# Designing a minibinder against an Anaerococcus DUF2750 protein

A tryptophan, with its broad aromatic ring, stands out on the β-sheet at the binding site of this target, a DUF2750 domain-containing protein from Anaerococcus.

Target sequence: MENFKKYTIEDLSPEPLFIVDISWNNKGLKVSLESESGLDKIGILFDETVYLYQDTAEFCKPSWDIDSESDYYPFYYSEKSDMIDRLKEDVDHVRDDEIIHFVIIGLDDVVDVLTTDLPKIFKL

Starting minibinder, 85 residues: MLSVEFELVDDDDVYEIKAYLEEDDDGGRRVVVRITDPDGDPSHIAFIAPDSVVTPADLFNAALDAVREMLPGASTQTRFLFPPR

Backbone model:
């Protein structure tokens, strides 16, 4: 992943995670994840401005590196990405905004979020 | 709630597209575009609705643009599926 950094959280199990729910309302954008065993449940809350999110089934994003299975990590972010550039071209009023591209890699799908601030992550 | 449905054809693959203009209690407006691929697997994109998105035609164009970003190189043969019954 070019220009992306790991978003480190404490005590994260190495188990792969499924994205099980995505909800965007006036309280913010919330993404819920669960491990295959069901023992780890993680909530991610974007409670600042969210411009866009995209939930892509795994087969539609072959660019993510699958042959790094031993190095799986679910949370990445960047301040530079093609999605950020596209948003700034399409929406004049956000051109000068500081935008973060946050990536959540689930076992079946990937969620991309364009937002102004890093999310809060918590165990459910 | 304003909504549109249509199909997109890409190299014999048919994607079902459903788009909605959602509003929250604070007047926030979002376009939600749900894409079902030929195998029935869902994907979707949601973004802040431009003020220009008012009519079904506006919503259709916004949804089409969003799908083209998710499916680069997709051809656009579109049909409105209404009502699916």
């Amino acid at each position: 992943m070019e220009n992306f950094k790991k978003y480190t959280i404490e005590d994260l199990s190495p188990e792969p995670l499924f994205i099980v729910d995505i909800s965007w309302n006036n309280k913010g954008l919330k993404v819920s994840l669960e491990s295959e065993s069901g023992l780890d449940k993680i909530g991610i809350l974007f409670d600042e401005t969210v411009y866009l999110y995209q939930d892509t089934a795994e087969f539609c994003k072959p660019s993510w590196d699958i042959d790094s299975e031993s190095d799986y990590y679910p949370f990445y972010y960047s301040e530079k990405s093609d999605m950020i550039d596209r948003l700034k071209e399409d929406v004049d009023h956000v051109r000068d905004d500081e935008i973060i591209h946050f990536v959540i890699i689930g076992l079946d799908d990937v969620v991309d979020v364009l937002t102004t601030d890093l999310p809060k992550i918590f165990k459910l | 709630m304003l909504s549109v449905e249509f199909e997109l054809v890409d190299d014999d693959d048919v994607y079902e597209i459903k788009a909605y203009l959602e509003e929250d209690d604070d007047g926030g407006r979002r376009v939600v575009v749900r894409i079902t691929d030929p195998d029935g697997d869902p994907s979707h994109i949601a973004f802040i609705a431009p003020d220009s998105v008012v009519t079904p035609a506006d919503l259709f164009n916004a949804a089409l643009d969003a799908v083209r970003e998710m499916l680069p190189g997709a051809s656009t043969q579109t049909r409105f599926l209404f009502p699916p019954r």

All structures here are computed predictions, and every outcome is calculated from the modelled interface rather than measured.

In the starting model, binder strand 4 pairs with a target strand through backbone hydrogen bonds to Tyr51, Tyr53 and Asp55. The tryptophan, target Trp24, meets binder Arg30, Ala46 and Ile48, while binder helix 1 reaches toward target Arg86 and Asp90. Each design is made from the parent sequence, meaning the best one so far, and compared with it.

## Design 1: D65K

Versus the parent sequence, D65K is predicted to bind better. Asp65, on binder helix 1, has no stable contact with the target, whereas lysine forms a salt bridge with target Asp90. This charge pairing probably explains the gain, even though binder Asp41 loses contact with target Phe59, and binder His44 with target Tyr53. D65K is carried forward.

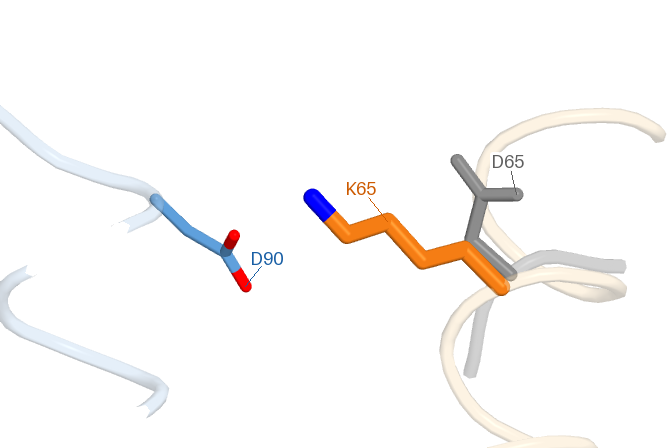
D65K beside target Asp90, with the old side chain gray, the new one orange and the target residue blue. Each close-up shows one of several predicted models, with close polar atoms joined by dashes; a bond that most other predictions lack is treated as absent in the text.

## Design 2: D26H, A46I and I48D

Under D26H, A46I and I48D, predicted affinity moves sharply downward. In the parent, binder loop residue Asp26 hydrogen-bonds to target Asn26, and Ala46 and Ile48 on strand 4 rest against target Trp24. The variant cannot be placed reliably. A charge beside the tryptophan or crowding at position 46 could be responsible, but the mutations are not separated. The parent stays.

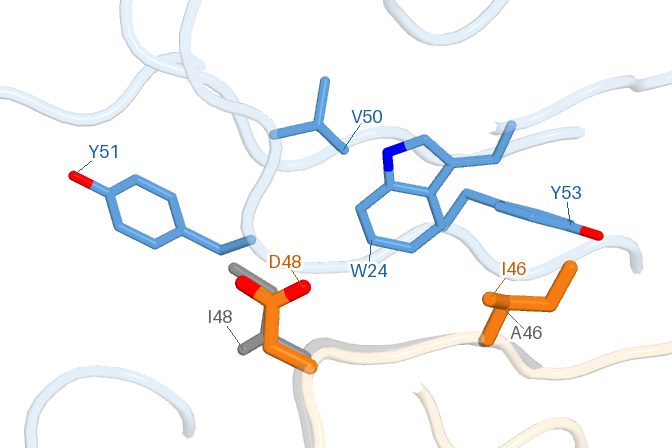
A46I and I48D, overlaid on the parent's pose, with target Trp24, Val50, Tyr51 and Tyr53.

## Design 3: S43N

Applied to the parent sequence, S43N is binding-neutral in the prediction. Ser43, on binder strand 4, hydrogen-bonds to the backbone of target Ala57, and asparagine, also small and polar, does the same. Binder His44 gains contacts with target Tyr53 and Asp55, without a net benefit. Serine is retained.

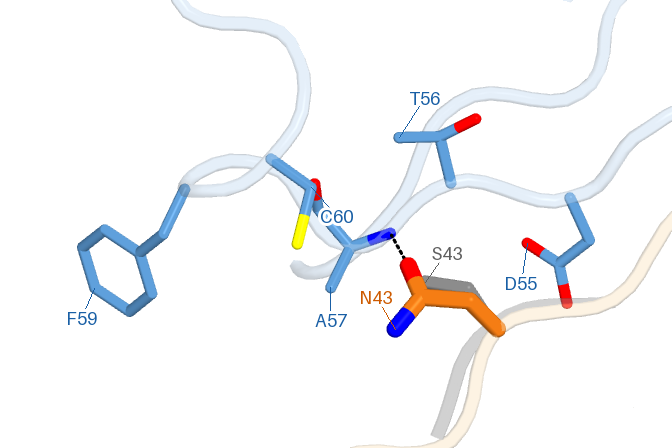
S43N with target Asp55, Thr56, Ala57, Phe59 and Cys60.

## Design 4: S43G

Were the binder to take on S43G, the expected result would be weaker binding. Glycine removes the side chain that bonds to the backbone of target Ala57, and the binder's position becomes uncertain. That bond may matter in this particular parent, which is left unchanged.

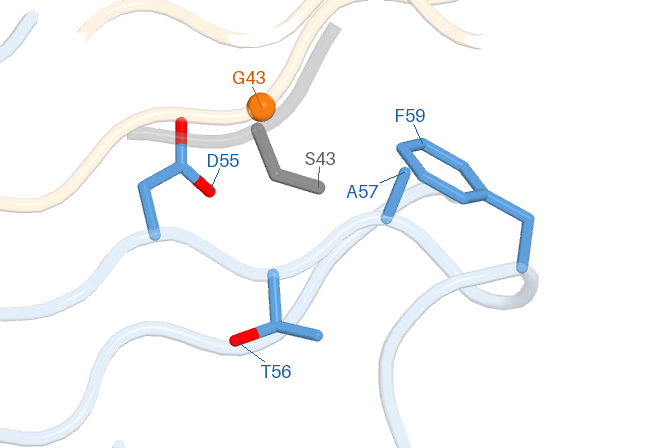
S43G with target Asp55, Thr56, Ala57 and Phe59.

## Design 5: H44D

With H44D, predicted binding holds about level. Binder position 44 keeps its backbone hydrogen bond to target Asp55, a link that needs no particular side chain. The new aspartate puts a like charge near Asp55, while binder Ile45 gains contact with target Leu52 and Gln54, so the effects may cancel. The mutation is not adopted.

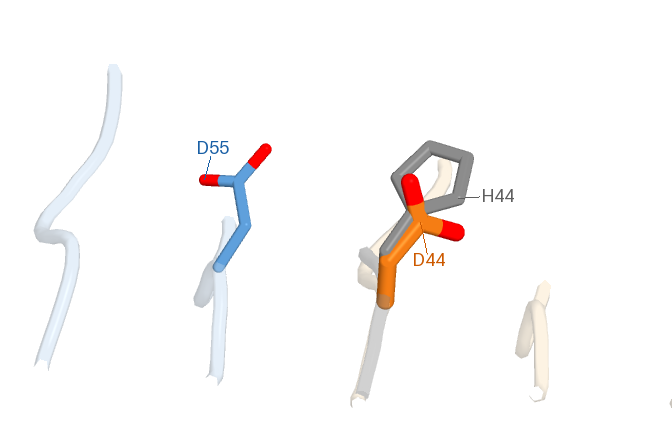
H44D beside target Asp55.

## Design 6: R30E, P42V and K65R

The binder receives R30E, P42V and K65R, and the computed outcome is a steep decline in binding. In the parent, Arg30 on strand 3 lies against target Trp24, loop residue Pro42 grazes target Ala57, and Lys65 pairs with target Asp90. No dependable arrangement emerges for the variant. Glutamate may cover the tryptophan less well than arginine's long, flat-ended side chain, though any of the mutations could contribute. None is kept.

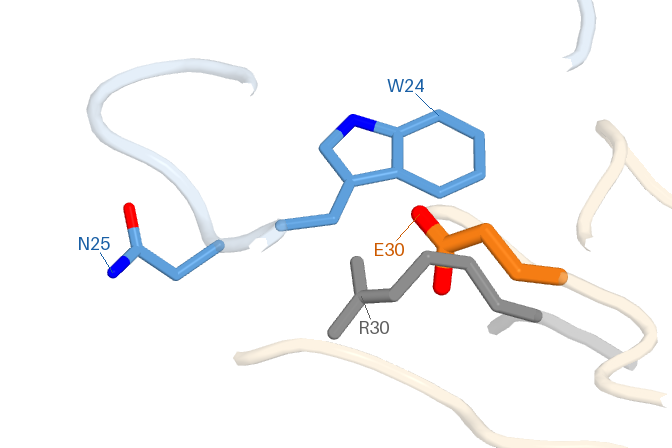
R30E with target Trp24 and Asn25.

## Design 7: I48A

Versus the parent sequence, I48A is predicted to bind far worse. Binder Ile48 leans on target Trp24 and shares a backbone hydrogen bond with target Tyr51. Alanine could make the same bond, yet the model no longer settles on a binding mode, which suggests that hydrophobic bulk is needed here. Isoleucine stays.

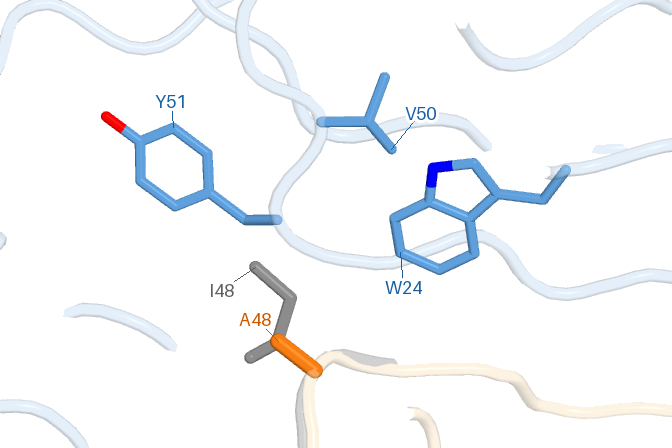
I48A with target Trp24, Val50 and Tyr51.

## Design 8: I45T, I48L and E69D

Under I45T, I48L and E69D, modelled affinity moves upward. Binder Ile45 only brushes target Tyr53 and Gln54, whereas threonine hydrogen-bonds to the Tyr53 backbone and sits against Gln54. Binder Leu48 keeps the isoleucine's contacts and adds packing against target Tyr51. On helix 1, Asp69 remains a negative charge near target Asp90.

The binder also shifts: its His44 regains target Tyr53 and rests against target Asp55, while its Met70 leaves target Thr56. A closer fit along strand 4 is a plausible cause, but no single mutation can be credited. All three are carried forward.

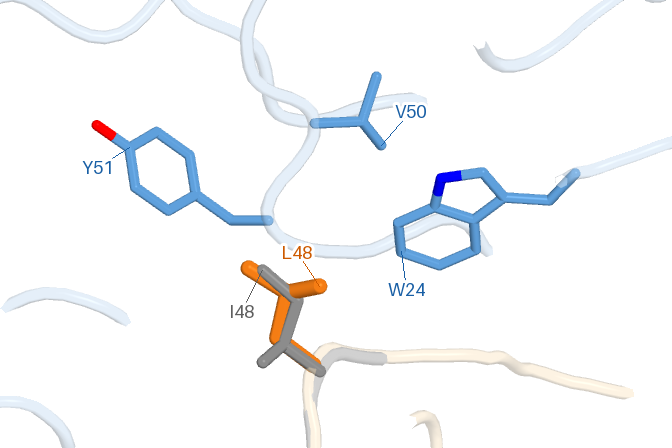
I48L with target Trp24, Val50 and Tyr51.

## Design 9: F47L

Applied to the parent sequence, F47L strongly disfavors predicted binding. Phe47, on binder strand 4, makes a hydrophobic contact with target Leu52. Leucine is also nonpolar, but the resulting complex is uncertain, so the ring's size or flat shape may matter. The parent is unchanged.

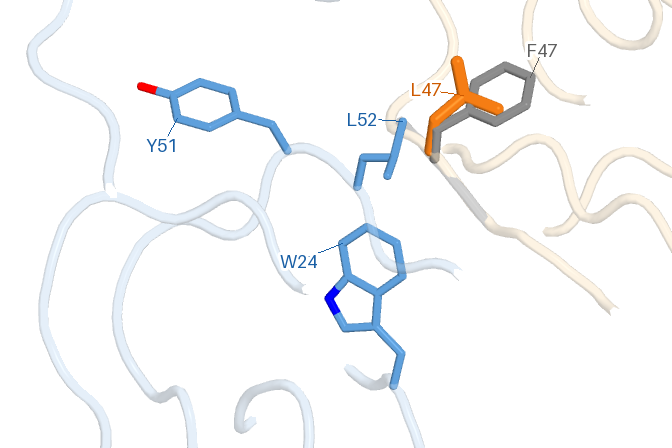
F47L with target Trp24, Tyr51 and Leu52.

## Design 10: F47V

Were the binder to take on F47V, the result would be a large predicted loss of binding. The variant has no trustworthy placement. Valine suits β-strands, but it probably cannot fill the space that phenylalanine occupies against target Leu52. Phe47 stays.

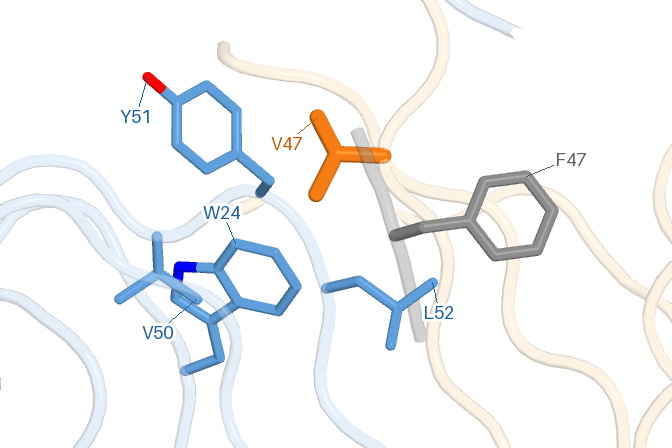
F47V, overlaid on the parent's pose, with target Trp24, Val50, Tyr51 and Leu52.

## Design 11: A46Q, L48F and D69W

With A46Q, L48F and D69W, computed binding worsens greatly. The parent's Ala46 nestles against target Trp24 and Tyr53, its Leu48 meets target Trp24 and Tyr51, and its Asp69 lies near target Asp90. Each replacement is larger, so crowding is plausible, but the model is too uncertain to show new contacts or single out a cause. The set is dropped.

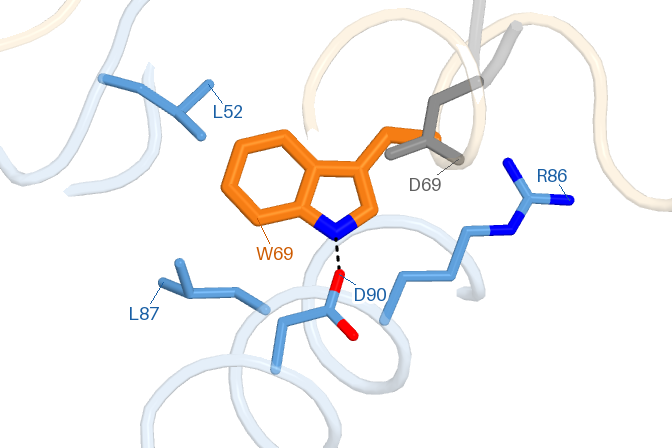
D69W with target Leu52, Arg86, Leu87 and Asp90.

## Design 12: G73M

The binder receives G73M, and the predicted outcome is an improvement in binding. Neither glycine nor methionine at this loop position touches the target consistently, so the contacts do not explain the gain. G73M joins the parent sequence.

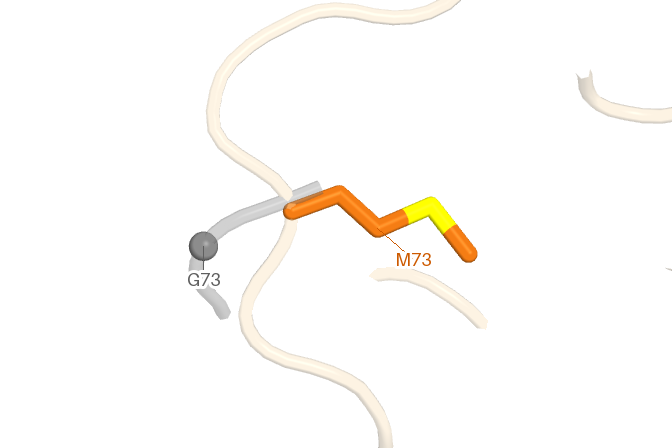
G73M, with no target residue near enough to be drawn.

## Design 13: R30V, D37P and A46V

Versus the parent sequence, the design with R30V, D37P and A46V is predicted to bind far worse. Binder Val30 hardly reaches target Trp24, where arginine lies against it. Binder Val46 keeps the alanine's contacts, and loop residue Pro37 meets target Phe59, where aspartate has no lasting partner.

Elsewhere, binder Ser43 gains target Thr56, but binder Asp26 loses its packing against target Asn26, and binder His44 loses target Tyr53. Poorer coverage of the target's aromatic rings may be the cause, though the mutations are not tested separately. The parent stays.

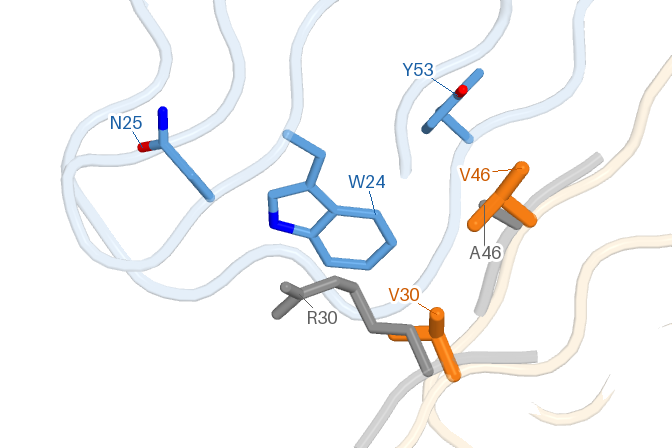
A46V and R30V with target Trp24, Asn25 and Tyr53.

## Design 14: F47M

Under F47M, expected affinity moves far downward. Methionine replaces the binder ring that contacts target Leu52, and no reliable complex results. A long, flexible hydrophobic chain appears to be a poor substitute for a rigid aromatic one. The mutation is discarded.

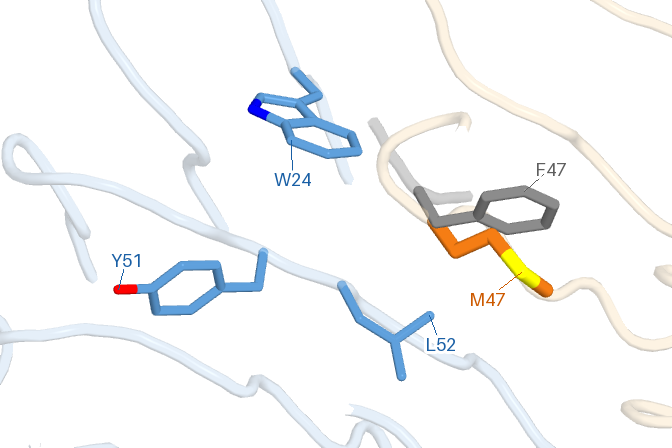
F47M with target Trp24, Tyr51 and Leu52.

## Design 15: D41Q

Applied to the parent sequence, D41Q is predicted to be roughly binding-neutral. Binder Asp41 skims target Ala57, while the longer, uncharged glutamine lies against target Phe59. This loop contact seems to add little, and aspartate is retained.

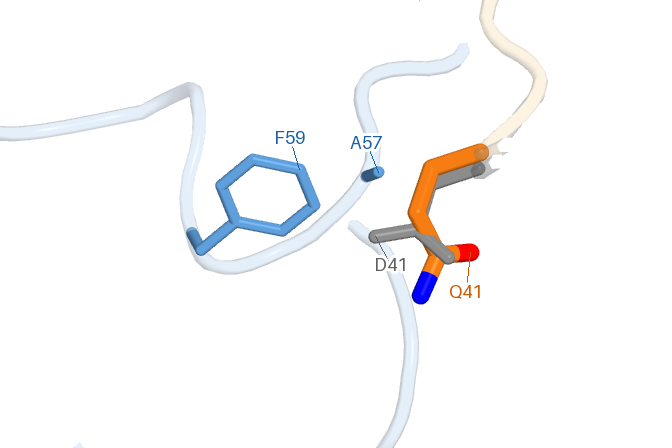
D41Q with target Ala57 and Phe59.

## Design 16: S43G

Were the current parent to take on S43G, the modelled result would be an improvement in binding. The serine's hydrogen bond to target Ala57 disappears, and glycine only grazes target Asp55. However, binder Pro42 now forms a backbone hydrogen bond with Ala57, binder Leu48 reaches target Val50, and binder Leu71 meets target Cys60.

Glycine's flexibility may allow this fit. The same mutation lowers predicted binding in design 4, so its effect apparently depends on the mutations adopted since. S43G is carried forward.

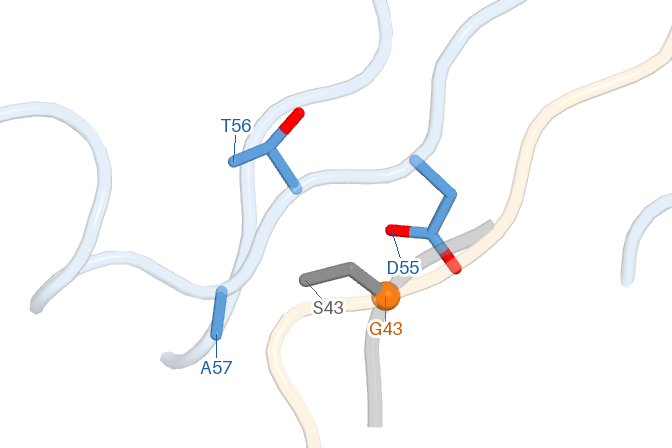
S43G with target Asp55, Thr56 and Ala57.

## Design 17: F47M

With F47M in the updated parent, predicted binding again worsens greatly. Binder Phe47 still contacts target Leu52, and methionine again leaves the binder's placement unresolved. The preference for the ring seems to hold in both backgrounds, and Phe47 stays.

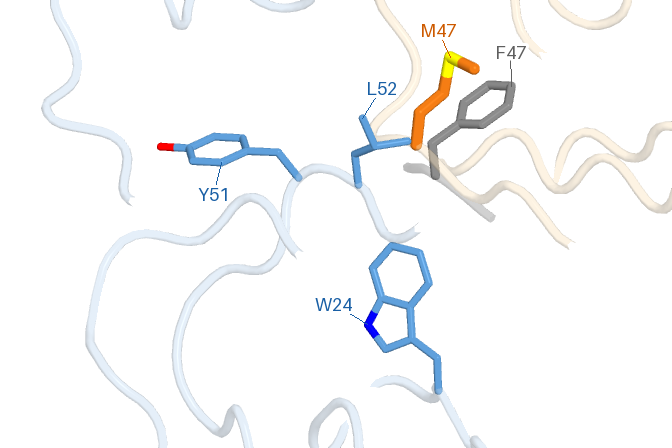
F47M with target Trp24, Tyr51 and Leu52.

## Final design: S43G, I45T, I48L, D65K, E69D and G73M

Design 16 is the best overall. It is predicted to bind far better than the starting binder, and its interface is modelled with confidence.

Final sequence: MLSVEFELVDDDDVYEIKAYLEEDDDGGRRVVVRITDPDGDPGHTAFLAPDSVVTPADLFNAALKAVRDMLPMASTQTRFLFPPR

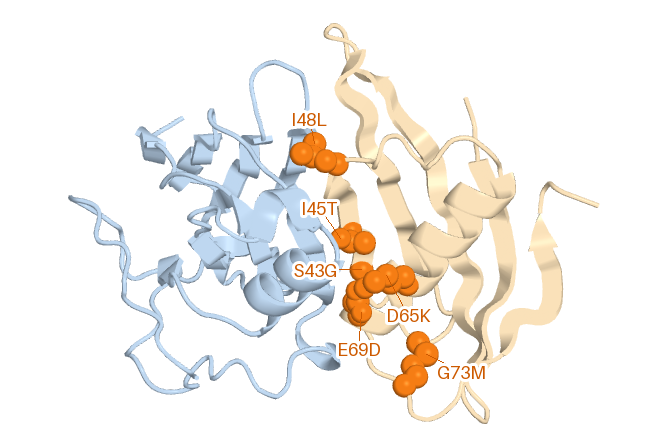
The final complex, with the target pale blue, the binder pale orange and side chains that differ from the start as orange spheres.

## What this target wants from a binder

The predictions favor a binder strand paired with the target backbone from Tyr51 to Ala57. Its clearest side-chain preferences are phenylalanine at binder position 47, against target Leu52, and leucine or isoleucine at binder position 48, against target Trp24. The best design also surrounds that tryptophan with a small Ala46 and a long Arg30, and uses His44 and Thr45 to hydrogen-bond to target Tyr53, although His44 is replaceable in an earlier parent. On binder helix 1, the predictions favor lysine at position 65, opposite target Asp90.

They argue against leucine, valine or methionine at binder position 47, and alanine at 48. Larger residues at 46, aspartate or phenylalanine at 48, and replacements for Arg30 also look risky, though they appear only in combinations. Binder Met73 is favored without a steady target contact, and Gly43 only in the later background, so a mutation can be worth retesting once the parent sequence has changed.